# Side-chain changes in a nanobody against a bacterial SAM-dependent methyltransferase

The target is a bacterial SAM-dependent methyltransferase: MKRPEFLVDFSEAVAATPREGLPDSPSFQRNHRPILDVLNPWLAGRAGDVVEIGSGTGQHLVAFAEALPGLTWWPSDPSAEHVAIIARRRSAGAPVNVMPPVLLDAAGDDWQFGTGGRPPAAGLAAMLCINVLHIAPWPVTGGLMRGASRHLAPDGCLFVYGPFKRDGVHTSPGNAAFDESLRARNPDWGVRDVAEVEAEANRAGLQLAETRSMPANNLTLVFQARA

The starting nanobody, numbered sequentially like the target: QVQLVESGGGLVQAGGSLRLSCAASGFTISDYSMNWFRRAPGKEREFVAAIVPKSGRTFYTDSVQGRFTISRDHAKNTVSLQMNSLRPEDTAVYYCAALGLRGIFFYLYWGQGTRVTVSA

All structures and binding outcomes here are computed predictions, not assay results.

## Glutamate in place of Leu108

The first variant puts glutamate in place of Leu108 in the binder's CDR3 loop. The leucine lies against target Leu7 and shares a backbone hydrogen bond with Glu5.

The change is predicted to strengthen binding greatly, and this becomes the working design. The binder repositions, with Glu108 meeting target Phe6 and Pro26 and forming a salt bridge to Arg30. Pairing opposite charges probably accounts for much of the gain.

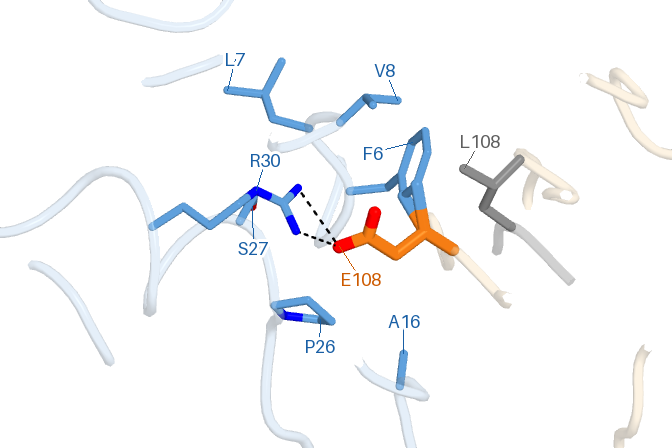
Glutamate (orange) in place of Leu108 (gray), with target residues in blue, including Phe6, Leu7, Pro26 and Arg30. The close-ups each come from a single predicted structure, whose polar contacts are dashed; a bond that most other predictions lack is treated as absent in the text.

## Leucine in place of Phe106

In CDR3, leucine goes in place of Phe106, whose ring rests on target Phe178 and Leu182.

The variant comes out behind in the prediction. Leu106 keeps Phe178 but loses Leu182, and binder Ile104 and Phe105 also shed contacts as the pose moves. The smaller side chain may fill this hydrophobic patch less well.

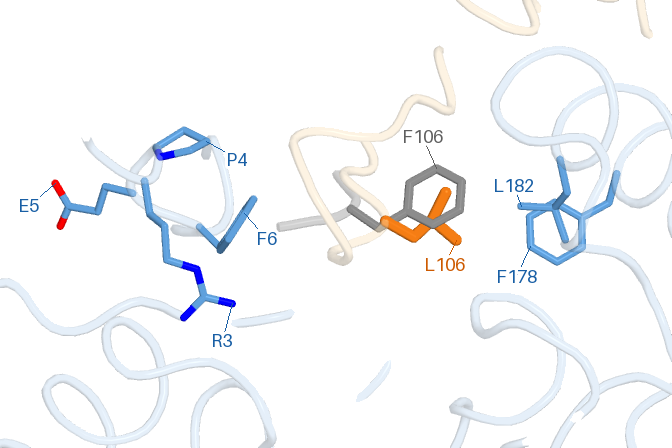
Leucine in place of Phe106, with target Phe6, Phe178 and Leu182.

## Histidine in place of Phe106

Histidine in place of Phe106 offers a different ring at the position touching target Phe178 and Leu182.

This is predicted to weaken binding. His106 makes no lasting contact with the target, which suggests that a smaller, more polar ring suits this greasy surface poorly.

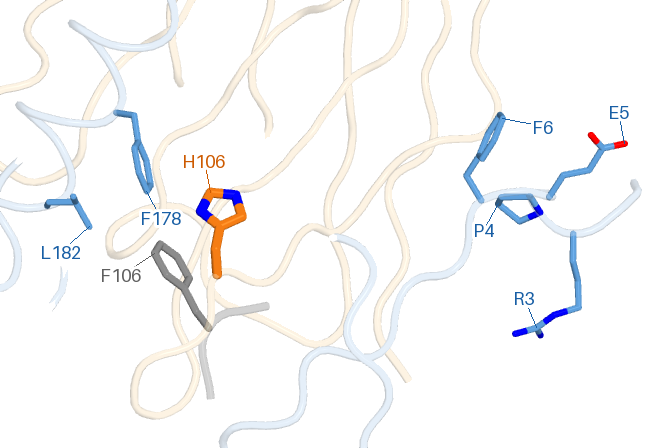
Histidine in place of Phe106, with target Phe6, Phe178 and Leu182.

## Tyrosine in place of Phe106

Tyrosine in place of Phe106 adds a hydroxyl to the ring beside target Phe178 and Leu182.

In the prediction, it falls behind the working design. Tyr106 touches target Ile135 and Phe178 but leaves Leu182. The hydroxyl may be awkward to accommodate among nonpolar neighbors.

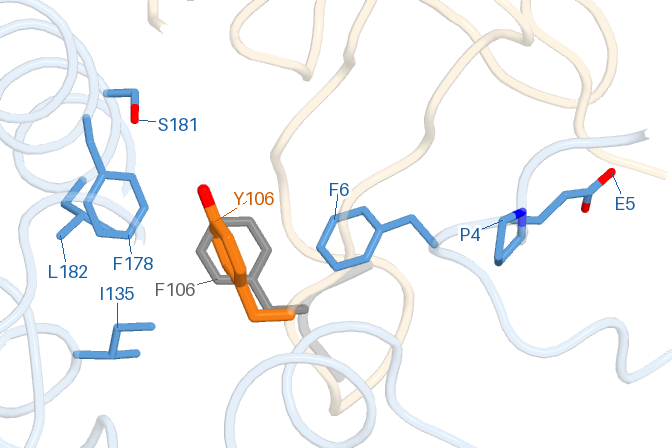
Tyrosine in place of Phe106, with target Ile135, Phe178 and Leu182.

## Glutamate in place of Phe106

Glutamate in place of Phe106 brings a negative charge to the same site facing target Phe178 and Leu182.

Binding is predicted to weaken, so Phe106 stays. In the altered pose, Glu106 only grazes target Ser25 and Ser27, and contacts to target His82 are lost. A carboxylate is probably too costly to bury in the hydrophobic patch.

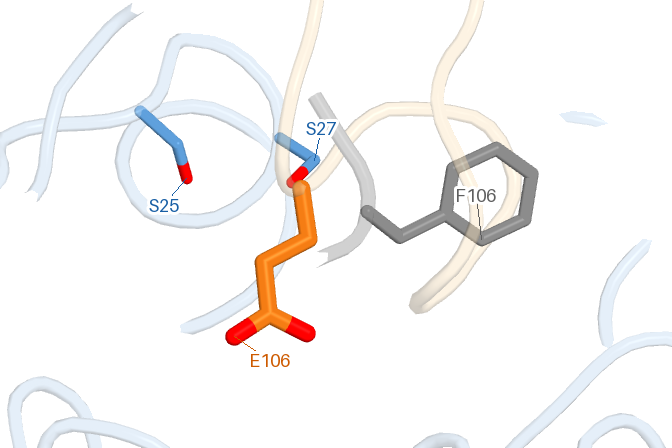
Glutamate in place of Phe106, with the old binder laid onto the new pose beside target Ser25 and Ser27.

## Leucine in place of Ser33

In CDR1, leucine goes in place of Ser33, which only brushes target Ser181.

The variant comes out ahead in the prediction, and Leu33 joins Glu108 in the working design. The leucine lies against target Ala177, Phe178 and Ser181. Binder Leu99 also reaches Phe178, although Val52 and Leu101 give up some contacts. The larger nonpolar side chain likely fills space that serine leaves open.

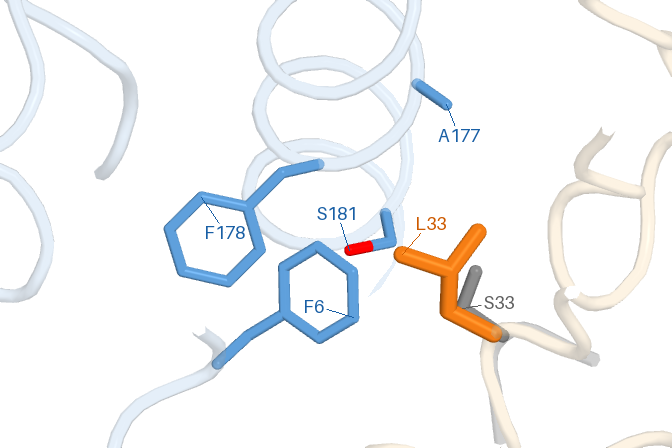
Leucine in place of Ser33, with target Ala177, Phe178 and Ser181.

## Tyrosine, asparagine and isoleucine in place of Asp31, Phe59 and Phe105

This variant combines tyrosine in place of Asp31 (CDR1), asparagine in place of Phe59 (CDR2) and isoleucine in place of Phe105 (CDR3). Asp31 has no stable target partner. Phe59 covers target Ala176, Ala177 and Glu180, while Phe105 touches target Pro23, Gly56, Thr57, His82 and Ile85.

The combination is predicted to weaken binding greatly and is dropped. No reliable bound arrangement emerges, so new contacts cannot be read. Removing two well-engaged rings is a plausible cause, but no single change can be blamed.

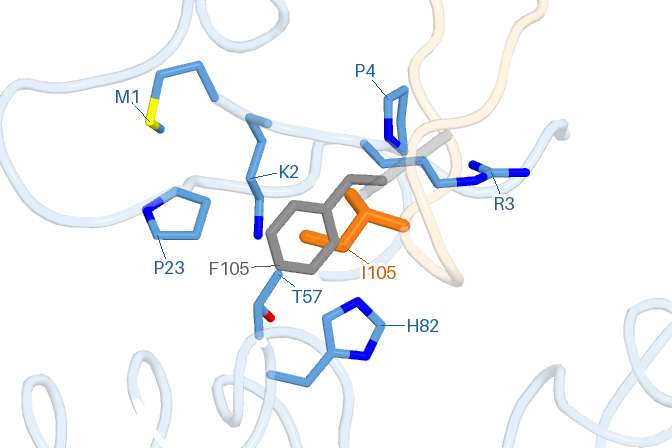
Isoleucine in place of Phe105, with the variant laid onto the earlier design's pose near target Pro23, Thr57 and His82.

## Threonine in place of Leu33

Threonine in place of Leu33 shortens the CDR1 side chain that meets target Ala177, Phe178 and Ser181.

The prediction puts this variant far behind, and Leu33 remains. Thr33 makes only a glancing contact with Ser181, and binder Leu99 slips off Phe178. Like serine, threonine seems too short and polar to cover this surface.

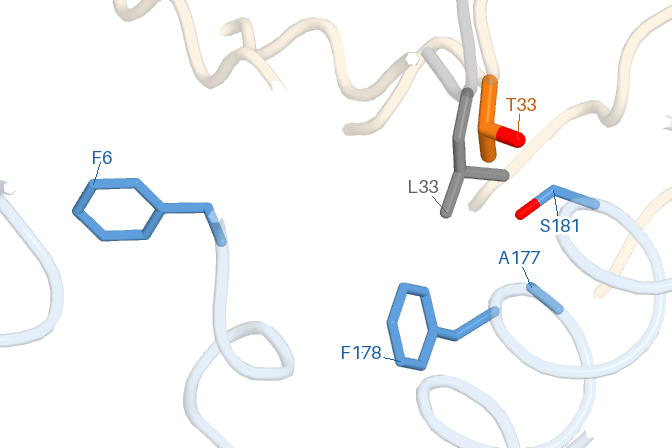
Threonine in place of Leu33, with target Ala177, Phe178 and Ser181.

## Tyrosine, tryptophan and isoleucine in place of Asn35, Tyr107 and Glu108

Here CDR1 takes tyrosine in place of Asn35, while CDR3 takes tryptophan in place of Tyr107 and isoleucine in place of Glu108. Asn35 makes no consistent contact, Tyr107 touches target Pro18, and Glu108 meets target Pro26 and pairs with Arg30.

Together they are predicted to weaken binding, and none is kept. Tyr35 skims target Phe178, Trp107 rests on Ala16 and Pro18, and Ile108 just reaches Ala13, Val14 and Ala16. The missing salt bridge is a likely contributor, though its effect is not isolated.

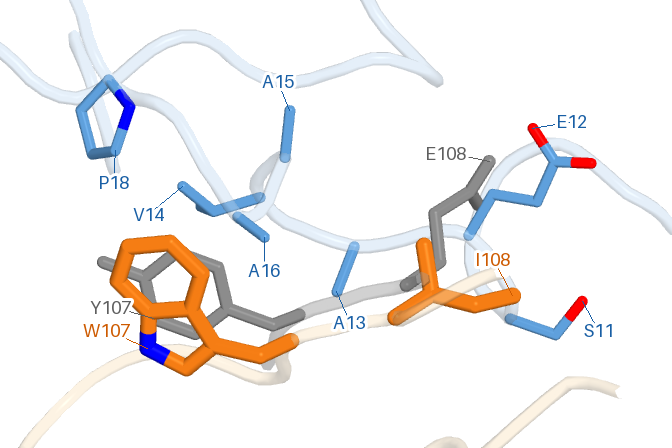
Tryptophan in place of Tyr107 and isoleucine in place of Glu108, with target Ala13, Val14, Ala16 and Pro18.

## Isoleucine, methionine and isoleucine in place of Leu99, Ile104 and Tyr107

CDR3 receives isoleucine in place of Leu99, methionine in place of Ile104 and isoleucine in place of Tyr107. Leu99 touches target Phe178, and Tyr107 target Pro18. Ile104 lies along target Glu81 and His82, with a backbone hydrogen bond to the latter.

Predicted binding is about the same, so the working design stands. Ile99 retains Phe178, Met104 only brushes Glu81 and His82, and Ile107 grazes target Phe6 and Val8. The contacts do not explain why this looser fit carries no clear penalty.

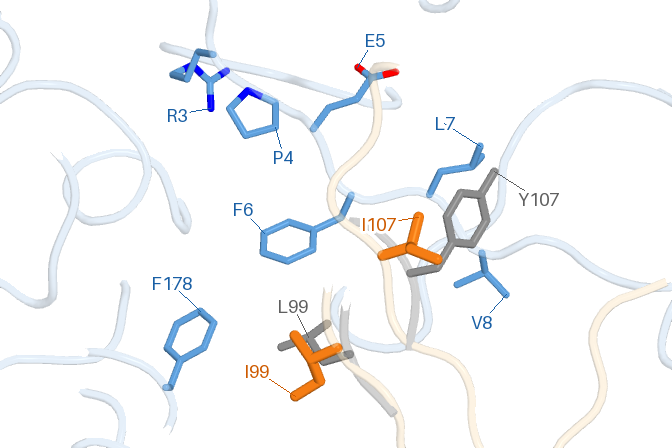
Isoleucine in place of both Tyr107 and Leu99, with target Phe6, Val8 and Phe178.

## Serine in place of Pro53

In CDR2, serine goes in place of Pro53, which sits against target Ser181.

The variant comes out level in the prediction and is not adopted. Ser53 has no persistent contact, but binder Val52 picks up Ser181, and Phe105 and Phe106 reach target Val14 and Ala13, respectively. These gains may offset the loss.

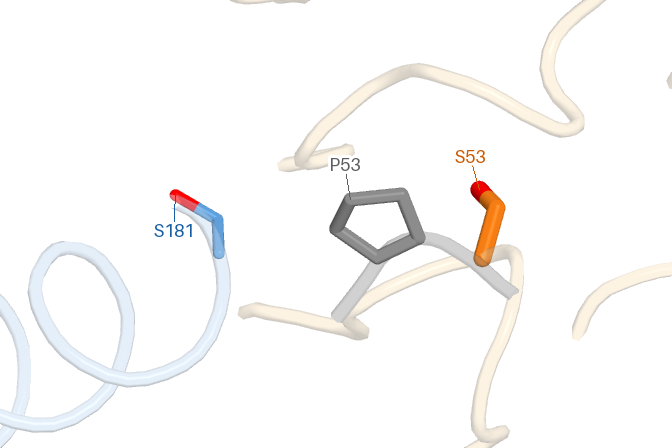
Serine in place of Pro53, with target Ser181.

## Isoleucine, phenylalanine and leucine in place of Val52, Leu101 and Phe106

This variant has isoleucine in place of Val52 in CDR2, with phenylalanine in place of Leu101 and leucine in place of Phe106 in CDR3. Val52 touches target Glu180, Leu101 touches target Arg185, and Phe106 now meets target Ile135, Leu182 and Trp189.

The prediction shows little difference, and the changes are set aside. Ile52 adds target Ala177 and Ser181, Phe101 adds Ile135 and Trp189, and Leu106 lies on Ile135 and Phe178. Since Leu106 alone comes out behind in an earlier design, the larger residues at 52 and 101 may be compensating for it.

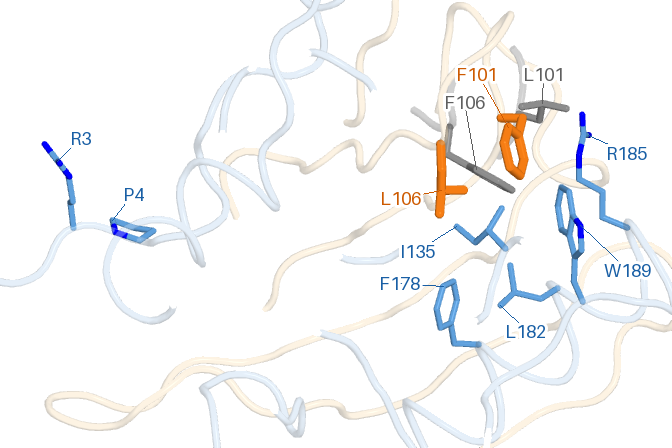
Leucine in place of Phe106 and phenylalanine in place of Leu101, with target Ile135, Phe178, Arg185 and Trp189.

## Phenylalanine in place of Tyr32

Phenylalanine in place of Tyr32 removes a hydroxyl from a CDR1 residue with no regular target contact.

Predicted binding is essentially unchanged, and the working design is left as it is. Phe32 also stays clear of the target, so the hydroxyl probably matters little to the interface.

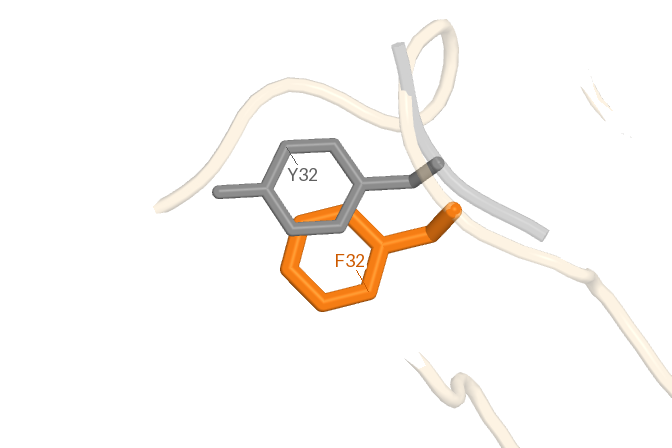
Phenylalanine in place of Tyr32, with no target residue close enough to draw.

## Lysine in place of Arg57

In CDR2, lysine goes in place of Arg57, which lies against target Glu180 and forms a salt bridge with it.

The two designs come out about even in the prediction, and Arg57 stays. Lys57 still touches Glu180 but lacks the salt bridge, suggesting that this particular pairing adds little.

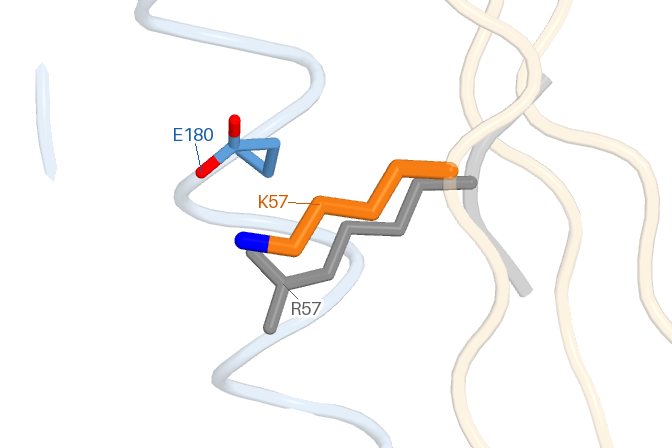
Lysine in place of Arg57, with target Glu180.

## Leucine in place of Tyr107

Leucine in place of Tyr107 removes the CDR3 ring that rests on target Pro18.

This has little effect on predicted binding and is not carried forward. Leu107 finds no lasting partner, while binder Leu101 gains target Trp189 and Phe105 loses target Pro23. The Pro18 contact appears dispensable, consistent with the level result of the variant containing Ile107.

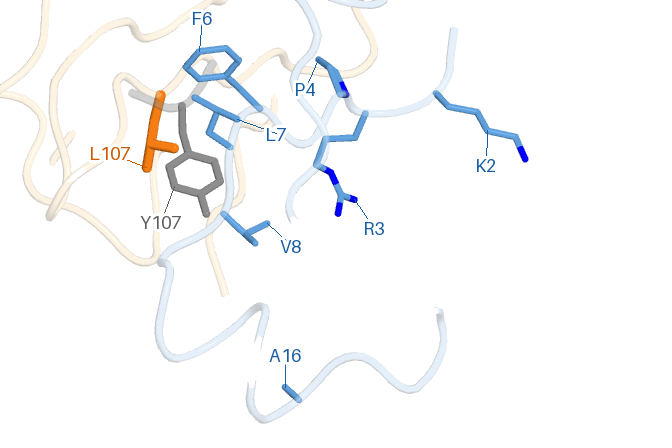
Leucine in place of Tyr107, with target Phe6, Val8 and Ala16.

## Phenylalanine in place of Tyr32 and Leu101, methionine in place of Phe106

This variant puts phenylalanine in place of both Tyr32 (CDR1) and Leu101 (CDR3), and methionine in place of Phe106 (CDR3). Tyr32 sits apart from the target, Leu101 touches target Arg185, and Phe106 meets target Ile135, Leu182 and Trp189.

The combination is predicted to strengthen binding, and all three changes enter the working design. Phe101 spans Arg185 and Trp189, Met106 settles on target Phe178, and Phe32 remains unengaged. Because Phe32 alone is neutral, the gain probably arises in CDR3. A ring at 101 may cover more surface while flexible methionine adapts nearby, but their contributions cannot be separated.

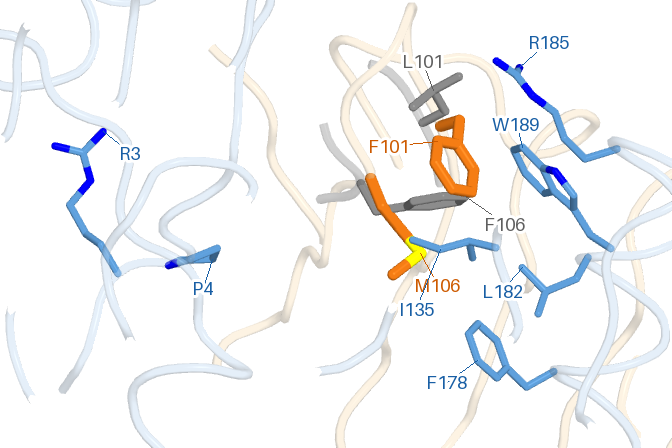
Methionine in place of Phe106 and phenylalanine in place of Leu101, with target Phe178, Arg185 and Trp189.

## Isoleucine in place of Leu99

Isoleucine in place of Leu99 moves the branch point of the CDR3 side chain touching target Phe178.

The variant comes out level in the prediction, so Leu99 is retained. Ile99 makes only light contact with Phe178, while binder Met106 gains target Ile135, perhaps balancing the loss.

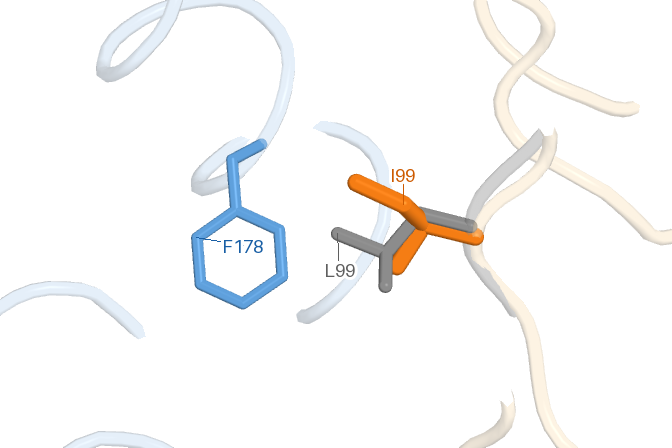
Isoleucine in place of Leu99, with target Phe178.

## The resulting design

The best design overall carries Phe32, Leu33, Phe101, Met106 and Glu108. It comes out far ahead of the starting nanobody in the prediction, and its interface is modelled with confidence.

Its sequence: QVQLVESGGGLVQAGGSLRLSCAASGFTISDFLMNWFRRAPGKEREFVAAIVPKSGRTFYTDSVQGRFTISRDHAKNTVSLQMNSLRPEDTAVYYCAALGFRGIFMYEYWGQGTRVTVSA

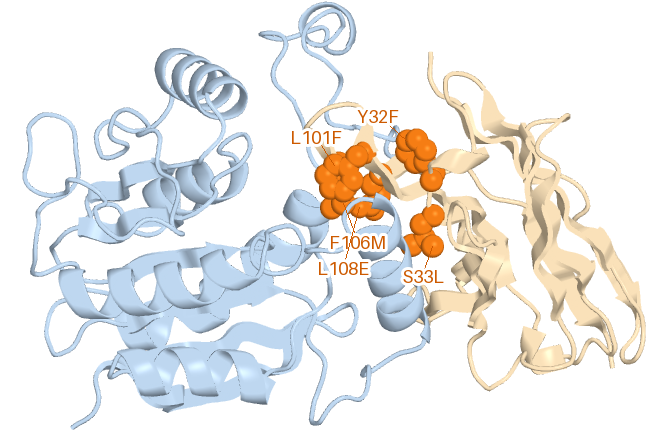
The whole final complex, with the target pale blue, the binder pale orange and side chains that differ from the start as orange spheres.

## What this target wants from a binder

The predictions most clearly favor glutamate at binder position 108, opposite target Arg30, and leucine at 33, against the target helix bearing Ala177, Phe178 and Ser181. Single changes support both, and short, polar residues at 33 are best avoided.

Around target Phe178, Arg185 and Trp189, the predictions favor nonpolar CDR3 side chains: leucine or isoleucine at 99, and phenylalanine at 101 together with methionine at 106. Position 106 is selective and may depend on its neighbors. As lone changes, leucine, histidine, tyrosine and glutamate all trail phenylalanine.

Binder Phe59, against target Ala176, Ala177 and Glu180, and binder Phe105, against target Glu81, His82 and Ile85, look worth preserving, although they are only tested within a combined change. The predictions are more tolerant of phenylalanine at 32, serine at 53, lysine at 57 and leucine at 107. Overall, they favor close hydrophobic coverage of the target's helices, with a negative charge placed at Arg30 and kept out of the Phe178 patch.